Substitutions in a nanobody directed at a Xanthomonas GDSL-type esterase

The target is a GDSL-type esterase/lipase family protein from Xanthomonas, possibly a single domain of it. The site considered here consists mostly of loops, with a few helical residues, and mixes aromatic, aliphatic and acidic side chains. All structures and outcomes are computed, so each verdict comes from a model of the complex and none from an experiment.

Target sequence: NAGISGGRVLRDRMGQNALARLDRDVLAQPGVRTLILLMGINDISWYGTPFAPDDAPVPAEDLIAGYRQVLQRAQAHGLRVIGATLTPFEGALPDSPIPGYYSPQKEAVRQQVNAWLRAGNGFDAILDFDALLRDPAHPTRMRADMDSGDHLHPGDAGYAAMAEAAAQLLGATAAASTSAATDAVDTDAAAR

Starting nanobody: QVQLQESGGGTVQPGGSLKLSCSAAPESNFRPIADGWFRQAPGQEREFVAGIPAGFGPTYYADSVKGRFTISRDNAMNAVYLQMNSVKAEDTAVYYCAALYRKRSRGKVRAFLYWGQGTQVTVSS

Backbone model:
């Protein structure tokens, strides 16, 4: 849905994809007042796999720069912008023929981005989906009861918890934003 | 099971354009993870050309095709495309689509990589 973008921060080499989607799917839509920015895992996870073998590692500062561009443009158009921490993905795609999807180096980037998000950094609010979905005993892994089984996508309970957290946050702001939060969760479910 | 079928191959002059398509027919319980195009010239190993995650995210390209090729996906049609512009002689190859899917089953989720049969692209003057 146009009110919430499920998922990605553009890199220099990809150019204007996130900004173009922001413009087309959010800023051009009447009635949108809140954006939940749930992006970044694909920017971290695919480089160095067989589906992106020539792409260089993405450092946290590149992701952060992309977040700032989206944040600045959305806020300049009067939107409230809510950041969301990146959820755990150790063990992602078990038995997958795709090596390299997760690594300690990629985890370090996720942690750096999440620390930056938790610090606020100009967002109107932060949804800490990492804390919500992670296994407290193994915080680089998703809780089994929140996991779809692929260690990457939340299952039904995980998406419900995310939607509830978003609804609670948006209940403290504006009613028009409830549809946007639901759409972000639905977008992630469709990708799974 | 997922069946993939490429189309759109053929002969094209250097500097020209060609668009390849890959239609996917997934069985129930399969969900897409990522799609890609790979190619194999005679006597060479299959090499990556372009990749696209099924959800939102950047597209990826081999260095040899960056700026010239564009991968895209139509989720409603279960189709993946490769727009080839400014083609060169070294782009001559059999092009294969590949699709990574996950299957939800009782108690397990597994990922499977599927390949199409290939479509020939020949760049010749």
């Amino acid at each position: 849905n146009a009110g919430i973008s499920g998922g990605r921060v553009l890199r220099d080499r990809m150019g204007q994809n996130a900004l173009a989607r922001l413009d087309r799917d959010v800023l051009a839509q009447p009635g949108v007042r809140t954006l939940i920015l749930l992006m970044g895992i694909n920017d971290i996870s695919w480089y160095g796999t067989p589906f992106a073998p020539d792409d260089a590692p993405v450092p946290a500062e590149d992701l952060i720069a992309g977040y700032r561009q989206v944040l600045q443009r959305a806020q300049a158009h009067g939107l409230r912008v809510i950041g969301a921490t990146l959820t755990p993905f150790e063990g992602a795609l078990p038995d997958s023929p795709i090596p390299g999807y997760y690594s300690p180096q990629k985890e370090a980037v996720r942690q750096q981005v999440n620390a930056w998000l938790r610090a606020g950094n100009g967002f109107d609010a932060i949804l800490d989906f990492d804390a919500l979905l992670r296994d407290p005993a193994h915080p680089t892994r998703m809780r089994a009861d929140m996991d779809s089984g692929d260690h990457l996508h939340p299952g039904d309970a995980g998406y419900a918890a995310m939607a509830e957290a978003a609804a609670q946050l948006l209940g403290a702001t504006a009613a028009a934003s409830t549809s946007a939060a639901t759409d972000a969760v639905d977008t992630d479910a469709a990708a799974r | 099971q997922v069946q993939l079928q490429e189309s759109g191959g053929g002969t094209v002059q250097p500097g020209g354009s060609l668009k390849l398509s890959c239609s996917a027919a997934p069985e129930s319980n399969f969900r897409p993870i990522a799609d890609g195009w790979f190619r194999q010239a005679p006597g060479q190993e299959r090499e990556f050309v372009a990749g696209i995650p099924a959800g939102f995210g950047p597209t990826y390209y081999a260095d040899s095709v960056k700026g010239r090729f564009t991968i895209s996906r139509d989720n409603a049609m279960n189709a993946v495309y490769l727009q080839m512009n400014s083609v060169k002689a070294e782009d001559t190859a059999v092009y294969y689509c590949a699709a990574l899917y996950r299957k939800r089953s009782r108690g397990k989720v597994r990922a499977f990589l599927y390949w199409g049969q290939g479509t020939q692209v020949t760049v010749s003057s």

The binder is a 125-residue VHH, numbered sequentially along its chain. In the starting model, its CDR1 and CDR2 meet target W46, framework residues F38 and F48 rest on target F51, and CDR3 reaches the loops around target S96 and D150. Each variant is made from the running best, initially this design, and compared with it. All substitutions are in the binder.

If A34V, G51A and Y60E are made together, the running best is predicted to remain by far the better binder. Beforehand, binder A34 lies against target W46 and F51, binder G51 grazes F51, and binder Y60 contacts W46, A52 and D55 while hydrogen bonding to the N42 backbone. The variant cannot be placed reliably. Exchanging a ring for a negative charge near target D55 is a plausible cause, although the three effects cannot be separated.

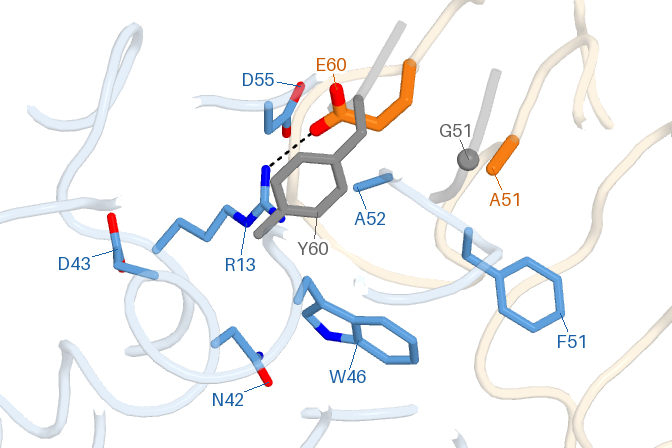
Y60E and G51A near target N42, W46, F51 and D55, with old side chains gray, new ones orange and target residues blue. Only one of the repeated predictions is pictured each time, with dashes for its possible hydrogen bonds; the text counts only contacts that most of the models share.

For A111S, the computed comparison shows about equal binding. The CDR3 alanine rests on target S96, whereas the serine hydrogen bonds to it through its own backbone. Binder R110 gains contact with target D95 and binder V109 loses target G149, changes that may offset each other. The starting design is retained.

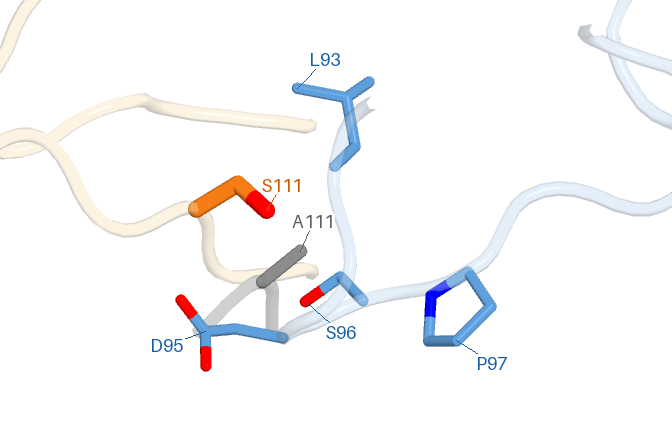
A111S beside target L93, D95, S96 and P97.

According to the structural model, P58S leaves binding essentially unaffected. The CDR2 proline's contact with target D43 becomes a hydrogen bond, and binder F56 picks up target S5. The bond may merely replace one that the serine would make with water, and the substitution is not kept.

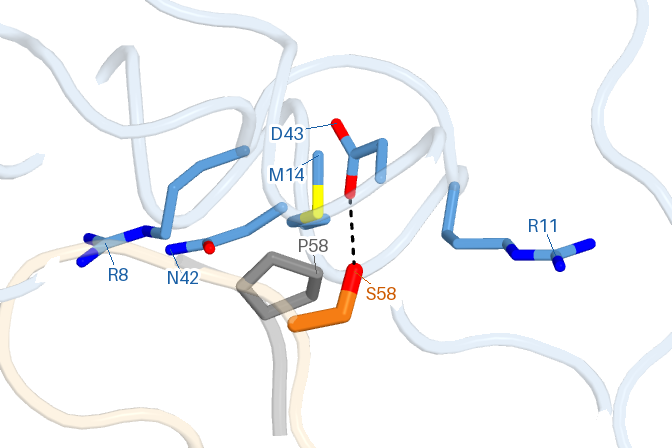
P58S near target R11, N42 and D43.

Under D35M and F56G, the predicted interface becomes much weaker, with no dependable binding orientation. Binder D35 had only brushed target F51, but binder F56 had lain against R21 and formed a backbone hydrogen bond to N42. Glycine removes the ring and probably loosens CDR2.

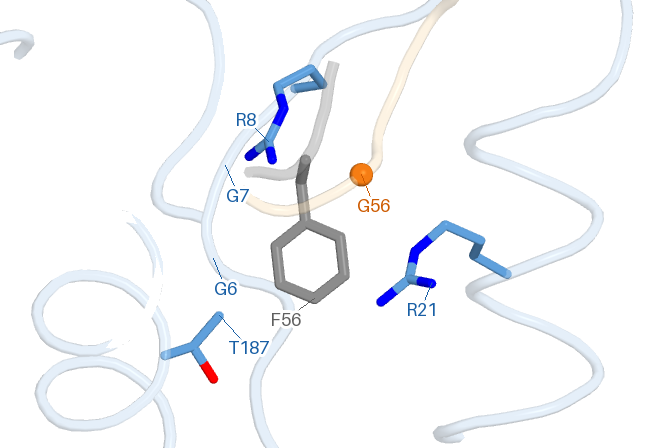
F56G overlaid on the earlier pose, near target R8 and R21.

The combination of G55W, Y60I and L113G is expected to weaken the complex greatly, and the model finds no convincing arrangement for it. Tryptophan replaces a glycine that scarcely reaches target A191, isoleucine replaces the ring on target W46, and glycine removes a leucine from target F51. Lost cover over the two aromatics or a distorted CDR2 could be responsible.

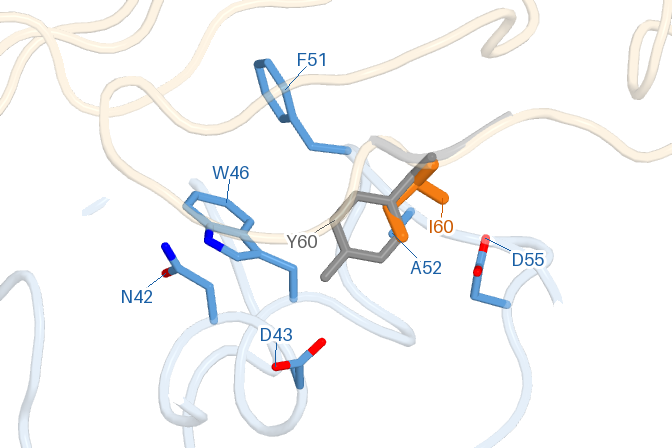
Y60I overlaid on the earlier pose, near target W46, A52 and D55.

Together, R31T, T59L and R102L amount to a large predicted setback. Binder R31 had touched target R192, whereas T31 has no lasting contact, and position 59 has none before or after. Binder R102 gives up a salt bridge with target D150, and its replacement lies against A191. The binder shifts, and its F56 and Y60 both lose their hydrogen bonds to target N42. That displacement may explain the decline, but no one substitution can be blamed.

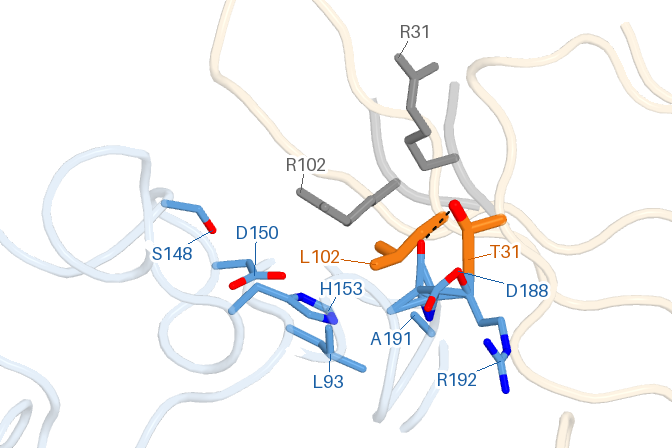
R102L and R31T near target D150, A191 and R192.

If D35M is made alone, the variant is predicted to match the running best, which stays in place. Both side chains only skim target F51. This points to F56G as the damaging member of the earlier pair, unless the two interact.

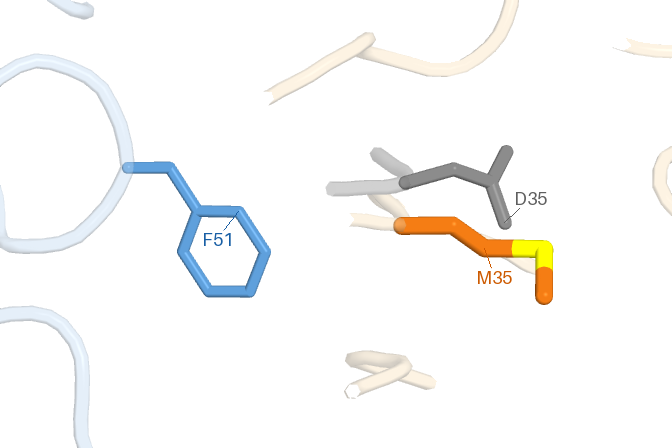
D35M beside target F51.

For G57Y, Y60L and L100M, the computed comparison shows far poorer binding, without a reliable docked structure. Previously, binder G57 just reaches target N42, Y60 covers W46, and L100 sits on P97 and I98. A third non-aromatic replacement at position 60 suggests that the ring matters, although each has come with other changes.

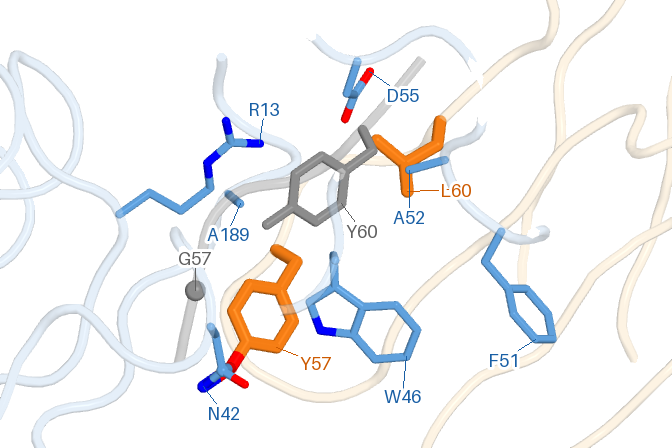
Y60L and G57Y near target N42, W46, A52 and D55.

According to the model, P58G with L100N sharply decreases binding and leaves the binder's position uncertain. The proline had touched target D43, and the leucine P97 and I98. Since serine is tolerated at 58, a polar amide facing those nonpolar residues is a likely cause, though glycine's flexibility may contribute.

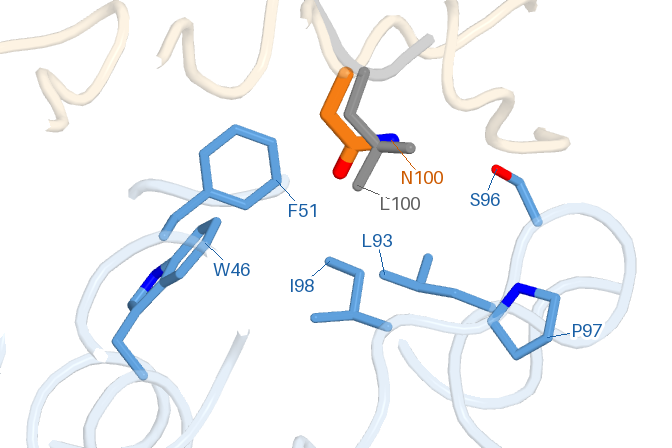
L100N near target F51, P97 and I98.

Under P53V, F56Y and R102L, the modelled interface becomes stronger, and this variant becomes the running best. Binder V53 keeps the proline's contact with target W46 but loses N42. Y56 only grazes target R11, in place of the contacts with R21 and N42. L102 remains against target D150 without the salt bridge, which is evidently dispensable here. Binder R31 gains hydrogen bonds to the backbone of target A190 and A191, but these mixed changes do not clearly explain the gain.

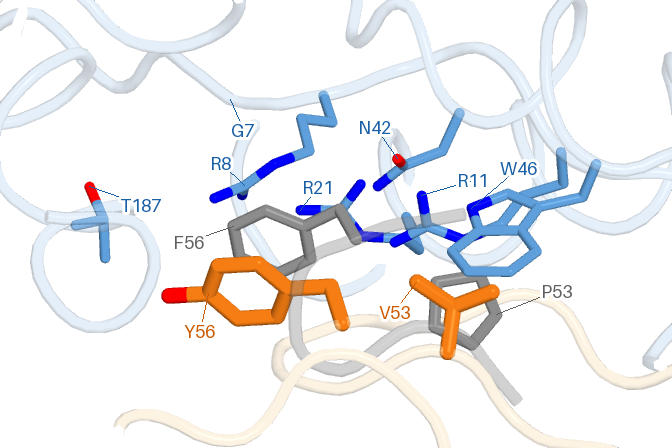
F56Y and P53V near target R11, R21, N42 and W46.

The set V53N, T59E and L100K is expected to weaken the complex severely, and no trustworthy pose emerges. Binder T59 had no stable contact, but V53 had rested on target W46, and L100 on F51, P97 and I98. Placing an amide and a charge against these nonpolar surfaces probably costs favorable burial.

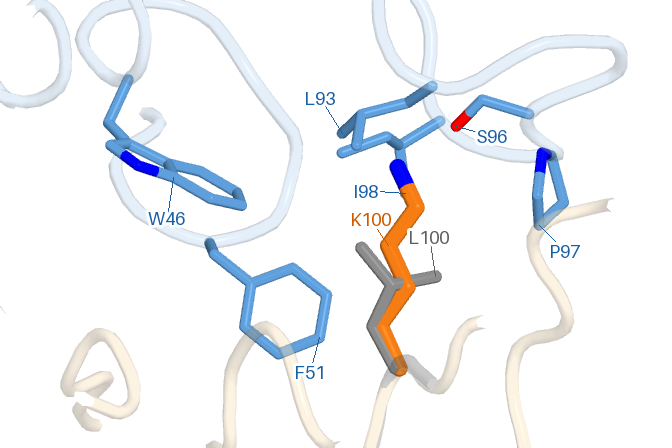
L100K overlaid on the earlier pose, near target F51, P97 and I98.

Tried on this newer background, A111S is a predicted improvement and is carried forward. The alanine had touched target L93 and S96 and formed a backbone hydrogen bond with P94. The serine bonds to S96 through its backbone, and its hydroxyl also bonds to the S96 backbone. Binder F112 and R104 add hydrogen bonds to target S96 and P154, binder V53 regains N42, and R31 loses its bonds to A190 and A191. The hydroxyl bond, absent when this substitution was neutral, may account for the difference.

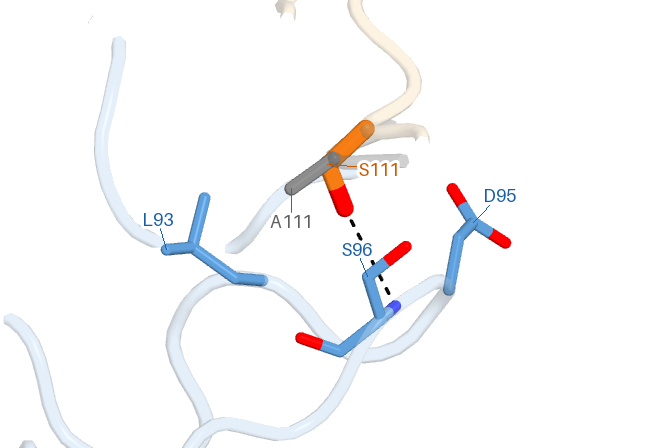
A111S near target L93, D95 and S96, with the old binder overlaid on the new pose.

If R31T, A34V and A54G are introduced, the variant is predicted to outperform the running best, and so replaces it. Binder position 31 lets go of target A189 and A190, and position 54 has no persistent contact in either form. V34 keeps the alanine's contacts with target W46 and F51, perhaps filling the space better. Binder S111 adds a backbone bond to target D95, while R104 loses its bond to P154. Credit cannot be divided, but R31T and A34V, both seen in earlier setbacks, are not harmful in every context.

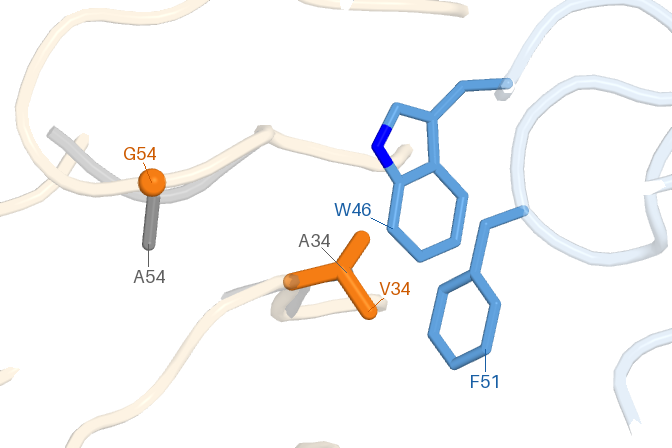
A34V and A54G with target W46 and F51.

For S111R, the computed comparison shows far poorer binding, and the variant has no well-defined placement. The serine had been hydrogen bonded to target D95 and S96. Despite the nearby acids, arginine is probably too long for a position that accommodates alanine and serine.

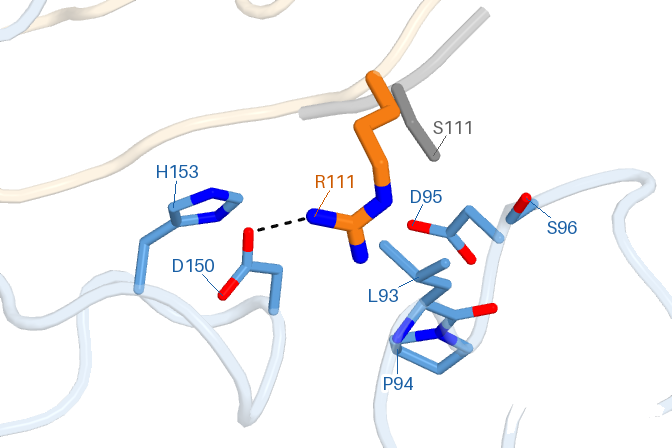
S111R near target D95, S96 and D150.

According to the model, I33F with Y60F increases binding, and both are kept. Binder I33 had touched only target L93, whereas F33 reaches W46, L93, Y101 and L152. F60 preserves the tyrosine's contacts with target W46, A52 and D55, and the hydroxyl's bond to N42 had already lapsed. Binder L100 gains target S96, while binder V53, Y56 and L102 lose N42, R21 and H153, respectively. The broader nonpolar contact of F33 is the likelier source of the gain, although neither substitution is tested alone.

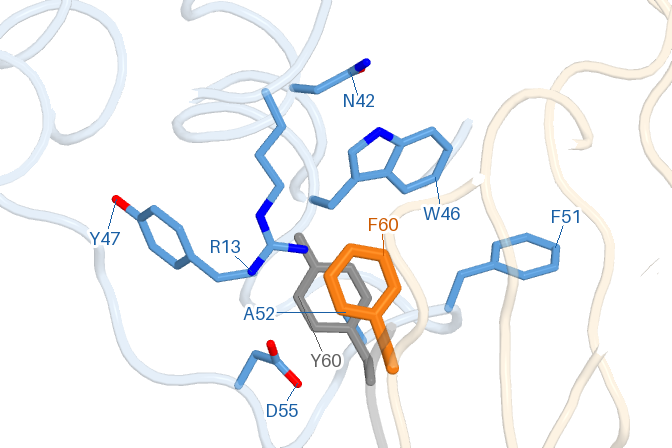
Y60F near target N42, W46, A52 and D55.

This design is the overall best, with a confidently modelled interface and predicted binding far better than at the start. It carries R31T, I33F, A34V, P53V, A54G, F56Y, Y60F, R102L and A111S.

Final nanobody: QVQLQESGGGTVQPGGSLKLSCSAAPESNFTPFVDGWFRQAPGQEREFVAGIVGGYGPTFYADSVKGRFTISRDNAMNAVYLQMNSVKAEDTAVYYCAALYLKRSRGKVRSFLYWGQGTQVTVSS

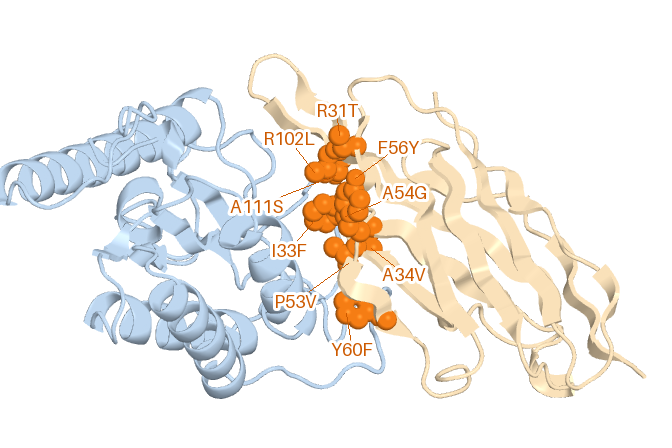
The whole final complex, with the target pale blue, the binder pale orange and side chains that differ from the start as orange spheres.

For this target, the predictions favor a nonpolar cover over its W46 and F51. On the binder, that means aromatic rings at 33 and 60, compact hydrophobic side chains at 34 and 53, and the framework phenylalanines at 38 and 48. In CDR3, they favor leucine at 100 against target I98 and a small residue, preferably serine, at 111 to hydrogen bond with the D95–S96 loop. Beside these, binder R110 forms a salt bridge with target D95, and V109 pairs its backbone with target S148. The clearest change to avoid is a long side chain such as arginine at 111. With less certainty, because the evidence comes from combined substitutions, the predictions also disfavor glycine at 56, non-aromatic residues at 60, and polar or charged residues at 53 and 100.